Student: The target is an HTH arsR-type domain-containing protein from bacteria.

Target sequence: MDEKYIDALKALSEPNRLKLFWLFLHVDECIAVAEAMDIIGDTQYNVSRNLKMLYRAGLLNHQKQGKWVFYTLKEQGAPHCKALVDSVRFLPKDDFKDVTKRCLQRLSLRVDGQCVVGADSEIWQQKLNE

Starting minibinder: SSFHRRVLVRLAREFGSSPEVVGHIDSIAERARAAFYKHLMGDEPDFLDRLLDIFDEEAGDNEELHRLLSLAYTVFRDAFREAKRRLQ

Folding the sequences together gives this model.
């Protein structure tokens, strides 16, 4: 029994974790915890927990750069893991339109590719009203 | 009692937490305190990451406990960041 495959199924069975992973598959960017908080609209605890569950399931990598914790998509080697990832990749884009818009809005706040804006900032609130 | 225990007890009282949730508080508080101390001694490089593991291991599927821990996490994070700032 492949325990990582079971962990991946469990990790993807929750709506916010599914949304996060779907974004990693389609946006092709690293995402900081603070950015994911604004994108999903949830607390640091919940977002950090969800991202860590995806990491522990072998679906994401993470890296700390200064005060920022970034997550990135992890390549899958085994055919059954690739098939599981594809099952998420092919979910209809229309079901993720709002979270995709928020993701692109949030990532637009980077300066020279660097994360500079913390979660729930005035700059972010202004961006949401545009 | 320790800072971590005082925060958890206060939150549990404010939200009328069930006996099951209250039963986890002492363990969570002691584990959080131990992890903080290990961080200060250089044996735990990422306290906040370890705190997430402790909370998840203790809470499992208990969503009432996760709600309490979400509030506690914010308090512990802010106190930890303030403590680091004072040591610089």
């Amino acid at each position: 029994m492949d325990e990582k495959y079971i962990d991946a199924l469990k990790a993807l069975s929750e709506p916010n974790r599914l949304k996060l992973f779907w974004l990693f598959l389609h946006v092709d960017e690293c995402i900081a915890v603070a950015e994911a908080m604004d994108i999903i609209g949830d607390t640091q605890y919940n977002v950090s927990r969800n991202l860590k569950m995806l990491y522990r399931a072998g679906l994401l990598n993470h890296q700390k750069q200064g005060k920022w914790v970034f997550y990135t998509l992890k390549e899958q080697g085994a055919p059954h893991c690739k098939a599981l990832v594809d099952s998420v990749r092919f979910l209809p884009k229309d079901d993720f339109k709002d979270v995709t818009k928020r993701c692109l809005q949030r990532l637009s706040l980077r300066v020279d590719g660097q994360c500079v804006v913390g979660a729930d900032s005035e700059i972010w609130q202004q961006k949401l009203n545009e | 009692s320790s800072f971590h225990r005082r925060v958890l007890v206060r939150l549990a009282r404010e939200f009328g937490s069930s006996p099951e949730v209250v039963g986890h508080i002492d363990s969570i508080a002691e584990r959080a305190r131990a992890a903080f101390y290990k961080h200060l001694m250089g044996d735990e490089p990422d306290f906040l990451d370890r705190l997430l593991d402790i909370f998840d291991e203790e809470a499992g599927d208990n969503e009432e406990l996760h709600r309490l821990l979400s509030l506690a996490y914010t308090v512990f994070r802010d106190a930890f960041r303030e403590a680091k700032r004072r040591l610089q």

All structures and outcomes here are model predictions, so experiments might show something different.

The first variant carries the binder mutations L52I, D56L and E63F. What happens?

Tutor: Binder Leu52 rests against target Tyr45 and Ser48, Asp56 forms a salt bridge with target Arg49, and Glu63 has no steady partner. The variant is predicted to bind worse than the start. It has no reliable pose, but replacing two acids with hydrophobic side chains plausibly weakens attraction to the target's basic residues.

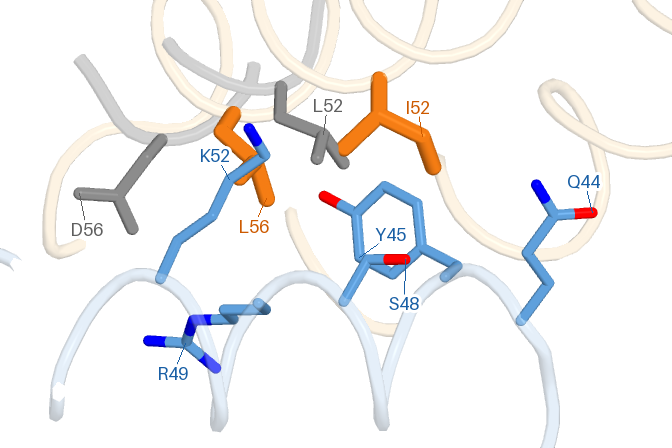
Binder mutations L52I and D56L beside target Tyr45, Ser48 and Arg49, with old side chains gray, new ones orange and target residues blue. Each close-up shows one of several predicted models, with close polar atoms joined by dashes; the text follows the consensus of the predictions, so the two can differ.

Student: What about G23A, S70N and Y73F?

Tutor: Binder Gly23 makes no steady contact, Ser70 hydrogen-bonds to target Thr43 and touches Tyr45, and binder Tyr73 lies against target Gln44 and Tyr45. These mutations are predicted to boost binding greatly, and all three enter the running best.

Asn70 keeps the old contacts and also packs against target Thr43, while Phe73 keeps both partners without a hydroxyl. Binder Asp49, Asp56 and Glu63 gain salt bridges to target Lys64, Arg56 and Arg49, respectively, though some contacts with target Lys52 and Ser48 go. A snugger fit may reseat the binder, but no single mutation can take the credit.

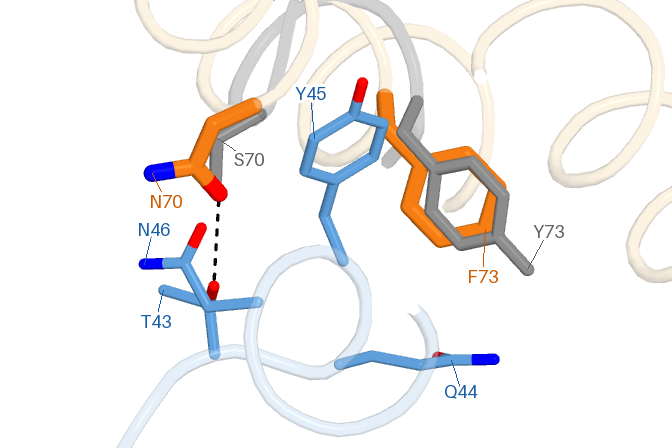
S70N and Y73F beside target Thr43, Gln44 and Tyr45.

Student: From there, how do D49E, N70T and F73Q fare?

Tutor: Binder Asp49 pairs with target Lys64, while Asn70 and Phe73 together cover target Thr43, Gln44 and Tyr45. The combination is predicted to be severely damaging. No dependable pose emerges; threonine may be too short to replace asparagine, and glutamine lacks the ring's flat, nonpolar face.

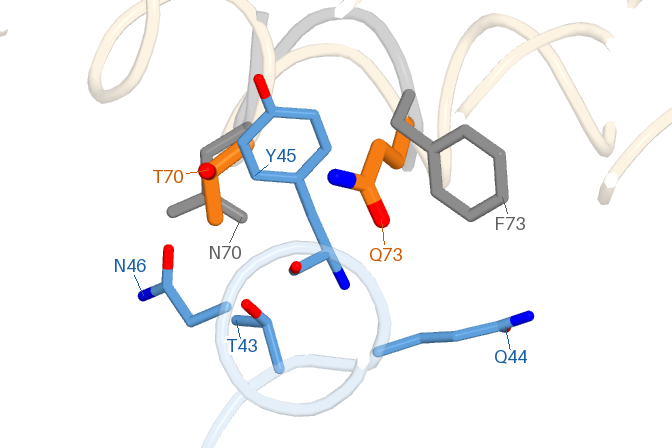
N70T and F73Q laid onto the running best's pose, near target Thr43, Gln44 and Tyr45.

Student: And D46N, D56A and R77K?

Tutor: Binder Asp46 and Asp56 pair with target Lys64 and Arg56, respectively, and Arg77 hydrogen-bonds to target Gln44. This variant is predicted to bind worse. Lys77 keeps the hydrogen bond, but Asn46 only grazes target Lys64, Ala56 has no steady partner, and binder Asp49 loses its bridge too. The missing negative charges are a likely cause.

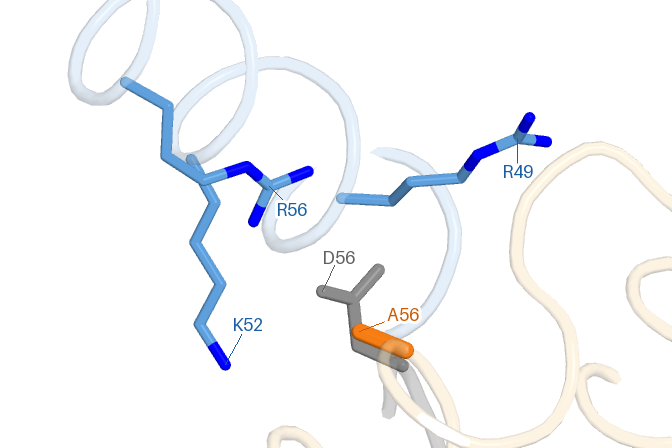
D56A near target Arg49, Lys52 and Arg56.

Student: What if R77K comes with E63L and L69F?

Tutor: Besides Arg77's bond to target Gln44, this involves binder Glu63's bridge to target Arg49 and Leu69's packing against target Tyr45. It is predicted to destabilize the complex substantially. Lys77 and Phe69 retain their partners, but Leu63 has none, several salt bridges rearrange, and binder His66 stops packing against target Tyr45. Lost charge or crowding by the new ring could be responsible.

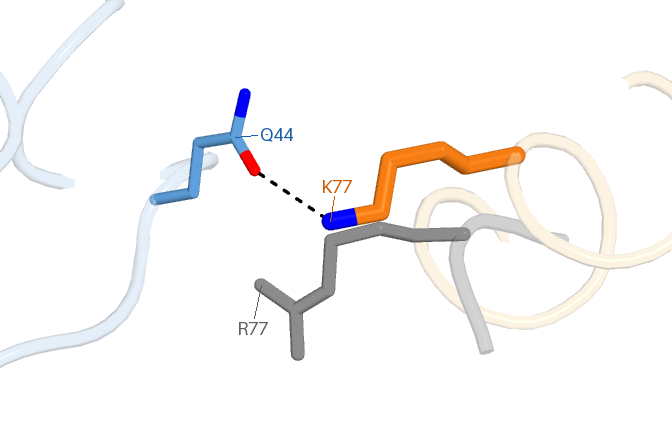
R77K beside target Gln44.

Student: What do L52F, D56E and F73A do?

Tutor: Binder Leu52 and Phe73 both touch target Tyr45, Phe73 also meets target Gln44, and Asp56 pairs with target Arg56. The set is predicted to diminish binding sharply. Phe52 reaches target Gln44 and Tyr45, and Glu56 bridges target Lys52 and Arg56. However, Ala73 touches only Tyr45, and binder His66 and Leu69 no longer pack against that ring. The added contacts apparently cannot make up for a looser fit around the tyrosine.

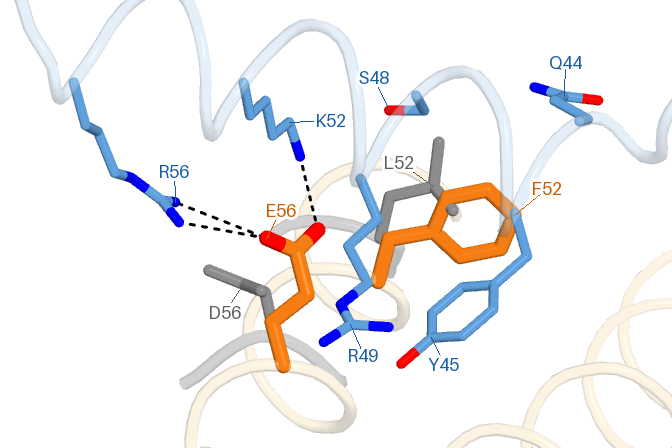
L52F and D56E near target Gln44, Tyr45, Lys52 and Arg56.

Student: Suppose L52F is combined with F73V and R77E.

Tutor: Binder Leu52 and Phe73 meet target Tyr45, while Phe73 and Arg77 engage target Gln44. This variant is predicted to bind far worse. Phe52 spreads across target Gln44, Tyr45 and Ser48, but Val73 and Glu77 both lose Gln44, and binder Asp49 loses target Lys64. Valine is probably too small, and glutamate cannot donate a hydrogen bond as arginine does.

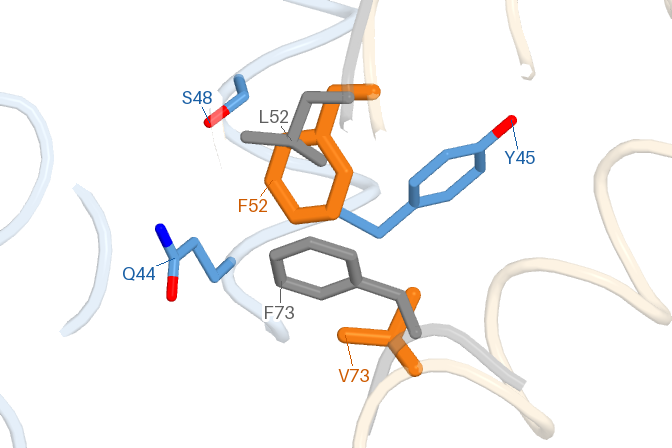
L52F and F73V beside target Gln44, Tyr45 and Ser48.

Student: How about F55V, D56K and L69K?

Tutor: Binder Phe55 and Leu69 lie against target Tyr45, and Asp56 bridges to target Arg56. The mutations are predicted to be highly damaging, leaving the binder's placement uncertain. They likely strip nonpolar surface from around the tyrosine while bringing positive charge toward a positive patch.

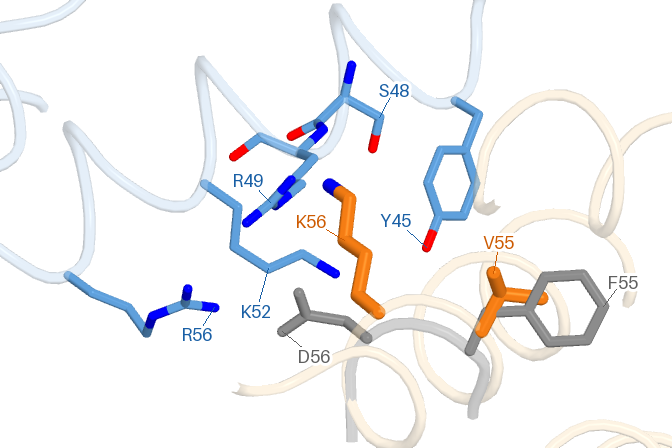
D56K and F55V laid onto the running best's pose, near target Tyr45, Arg49 and Arg56.

Student: What follows from H66F, N70S and F73Y?

Tutor: Binder His66 hydrogen-bonds to and packs against target Tyr45 and Arg49, while Asn70 and Phe73 cover target Thr43 through Tyr45. The variant is predicted to bind much worse, with no trustworthy pose. Two mutations undo part of the earlier improved combination, and a phenylalanine side chain cannot make histidine's hydrogen bonds, so both effects may contribute.

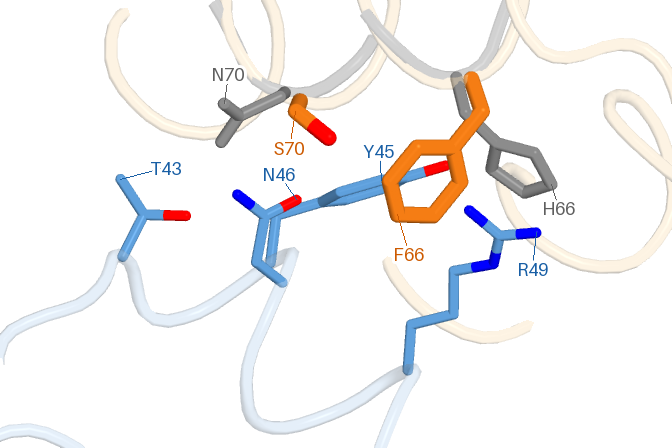
H66F and N70S laid onto the running best's pose, near target Thr43, Tyr45 and Arg49.

Student: And D46W with F73I?

Tutor: Binder Asp46 pairs with target Lys64, and Phe73 rests on target Gln44 and Tyr45. The pair is predicted to destabilize the complex greatly. New contacts cannot be assigned reliably, but tryptophan swaps a charge for bulk, and branched isoleucine may fit poorly where a flat ring sat.

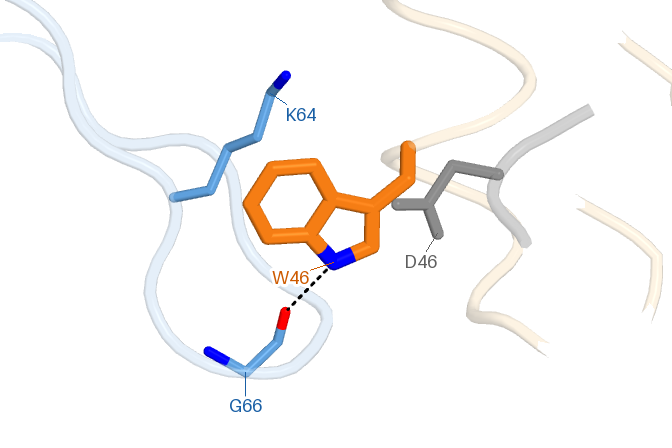
D46W near target Lys64 and Gly66.

Student: What about H66P and F73W?

Tutor: Both sit in the binder's fourth helix, His66 bonding to target Tyr45 and Arg49, and Phe73 touching target Gln44 and Tyr45. This is predicted to diminish binding severely, and no convincing pose is found. Proline removes the hydrogen-bonding side chain and may distort the helix, while tryptophan may be too large.

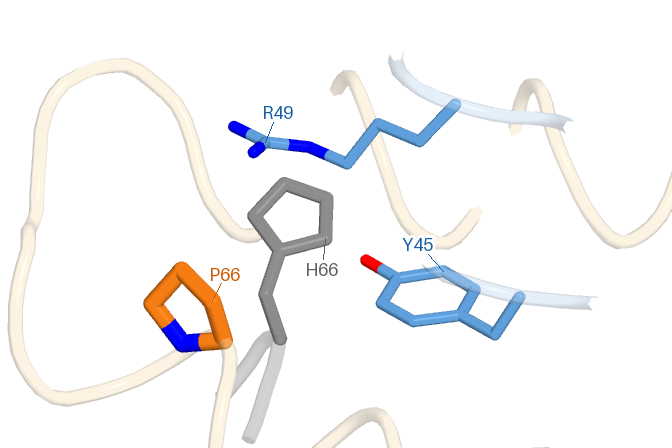
H66P beside target Tyr45 and Arg49.

Student: How does a variant with H66E, L69M and R77Q compare?

Tutor: Binder His66 bonds to target Tyr45 and Arg49, Leu69 touches that same tyrosine, and Arg77 bonds to target Gln44. The variant is predicted to bind far worse. Glu66 bonds to target Asn46 instead, Met69 keeps its packing, and Gln77 hardly reaches Gln44. Among other shifts, binder Glu63 loses target Arg49. The new polar contacts seem poor substitutes for the old ones.

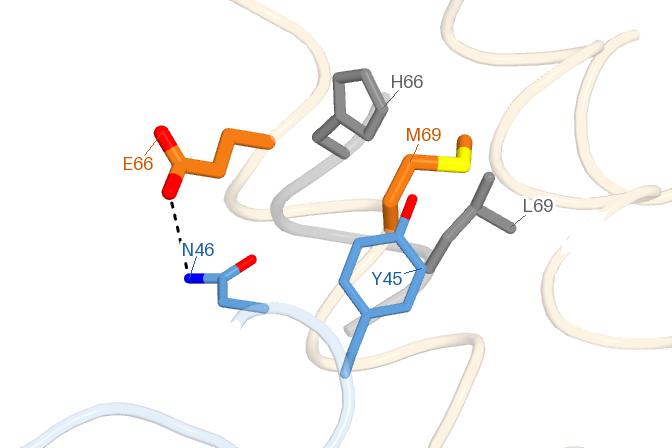
H66E and L69M near target Tyr45 and Asn46, with the old binder laid onto the new pose.

Student: What happens with L52I and L71A?

Tutor: Binder Leu52, in the third helix, touches target Tyr45, while Leu71, in the fourth, has no steady target contact. The pair is predicted to be advantageous, and both mutations join the running best.

Ile52 meets target Tyr45 and Ser48, and Ala71 still has no steady partner. Binder Asp43 and Pro45 pick up target Lys64, while Asp49 leaves it and gains a backbone hydrogen bond with target Lys52. Binder His66 and Leu69 stop packing against Tyr45, so those losses alone need not be harmful. Isoleucine's shape may seat the helix better, although Ala71 could act indirectly. L52I also appeared in the first variant, so its companions or the background probably explain that setback.

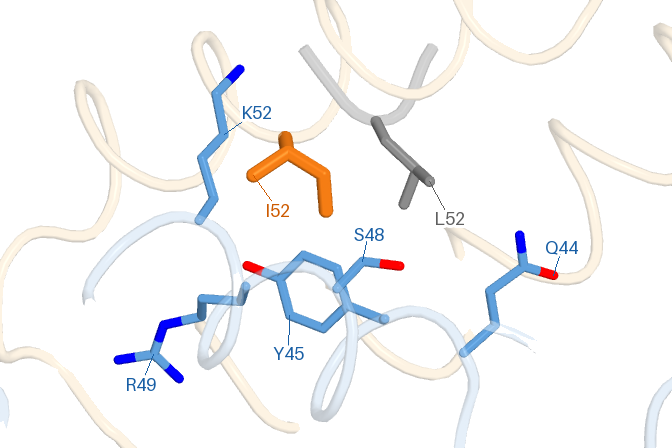
L52I near target Tyr45, Ser48 and Lys52.

Student: On that background, what do H66Q and R86L do?

Tutor: Binder His66 hydrogen-bonds to target Tyr45 and Arg49, whereas binder Arg86 makes no lasting contact. The mutations are predicted to be strongly damaging. Gln66 keeps the bond to Tyr45 but merely packs against Arg49. Binder Glu63 also loses that arginine, and Asp43 and Pro45 lose target Lys64. Histidine may hold Arg49 in place, though an indirect effect of R86L remains possible.

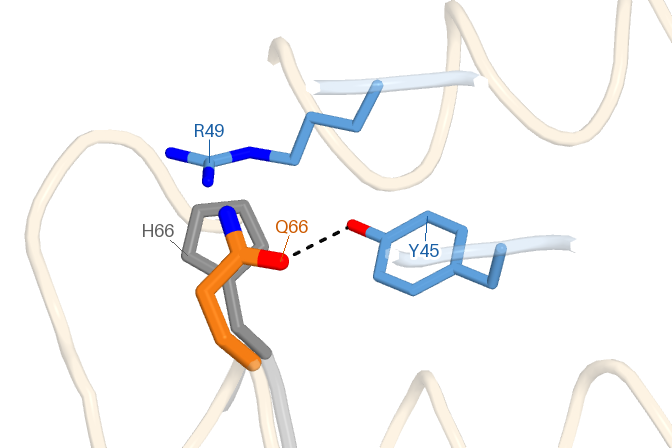
H66Q beside target Tyr45 and Arg49.

Student: And D49E with F73L?

Tutor: Binder Asp49 holds target Lys52 through a salt bridge and a backbone hydrogen bond, and Phe73 covers target Gln44 and Tyr45. The variant is predicted to bind much worse. Glu49 only brushes Lys52, and Leu73 retains just Tyr45. Binder Arg77 and Asp53 also lose target Gln44 and Arg56, respectively. Preserving charge and hydrophobicity seems insufficient when length and shape change.

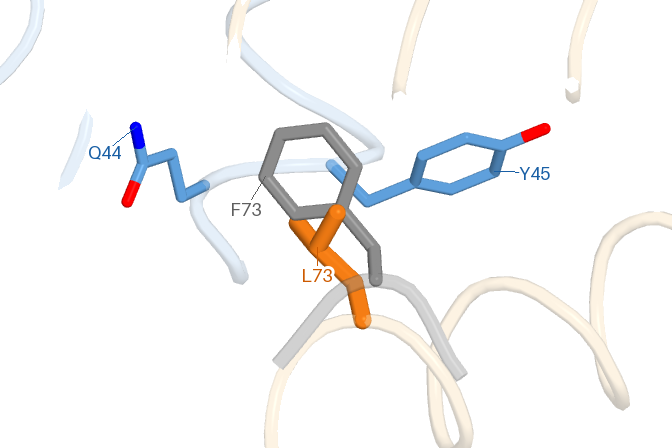
F73L beside target Gln44 and Tyr45.

Student: What about L48K and D53E?

Tutor: Binder Leu48 just grazes target Gln44, and Asp53 bridges target Lys52 and Arg56. These mutations are predicted to destabilize the complex markedly. Lys48 packs against Gln44, but Glu53 loses both bridges, binder Asp43 and Pro45 release target Lys64, and Asp49's backbone hydrogen bond goes. The longer acid or the added positive charge may upset the network.

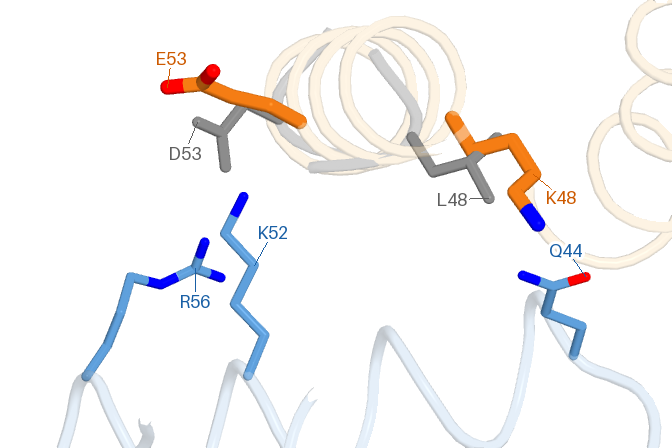
D53E and L48K near target Gln44, Lys52 and Arg56.

Student: How do D43N, F55V and F73R fare?

Tutor: Asp43, in a binder loop, pairs with target Lys64. Binder Phe55 and Phe73 meet target Tyr45, with Phe73 also on target Gln44. The combination is predicted to diminish binding greatly. The pose is unresolved, but losing an acid and two rings while adding a positive charge plausibly harms both packing and electrostatic attraction.

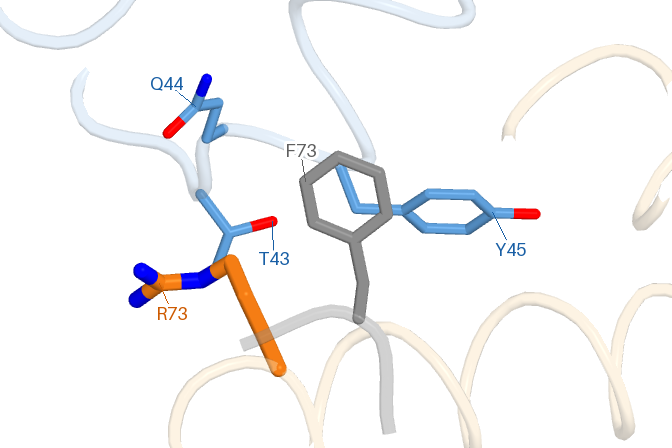
F73R laid onto the running best's pose, near target Thr43, Gln44 and Tyr45.

Student: Which design is best overall?

Tutor: The one carrying G23A, L52I, S70N, L71A and Y73F. It is predicted to bind far better than the start, with a confidently modelled interface.

Final sequence: SSFHRRVLVRLAREFGSSPEVVAHIDSIAERARAAFYKHLMGDEPDFLDRLIDIFDEEAGDNEELHRLLNAAFTVFRDAFREAKRRLQ

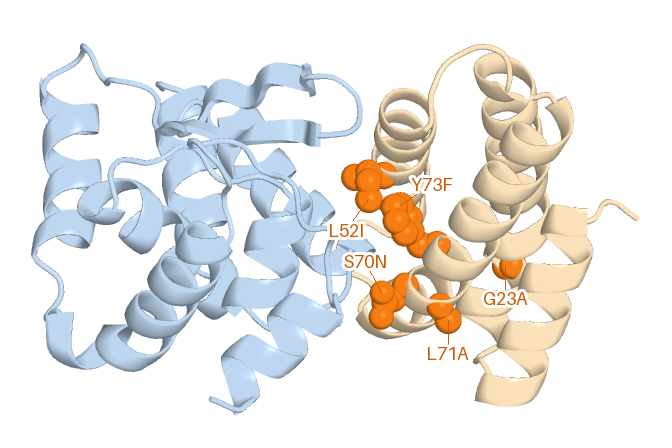
The whole final complex, with the target pale blue, the binder pale orange and side chains that differ from the start as orange spheres.

Student: So what does this target want from a binder?

Tutor: The predictions favor a fitted, largely nonpolar surface around target Tyr45, supplied by binder Ile52, Phe55 and Phe73. Hydrogen bonds border it, from binder His66 to target Tyr45 and Arg49, from Asn70 to target Thr43, and from Arg77 to target Gln44.

They also favor acids facing the target's basic residues: binder Asp43 and Asp46 for Lys64, Asp49 and Asp53 for Lys52, Asp53 and Asp56 for Arg56, and Asp56 and Glu63 for Arg49.

Variants that neutralize or lengthen the aspartates, add positive charge nearby, shrink Phe55, put a ring at binder position 52, or replace Glu63, His66, Asn70, Phe73 or Arg77 are predicted to bind worse. Since the mutations come in groups, each individual preference is an inference, but together they favor close packing around the target's tyrosine, flanked by acids of suitable reach.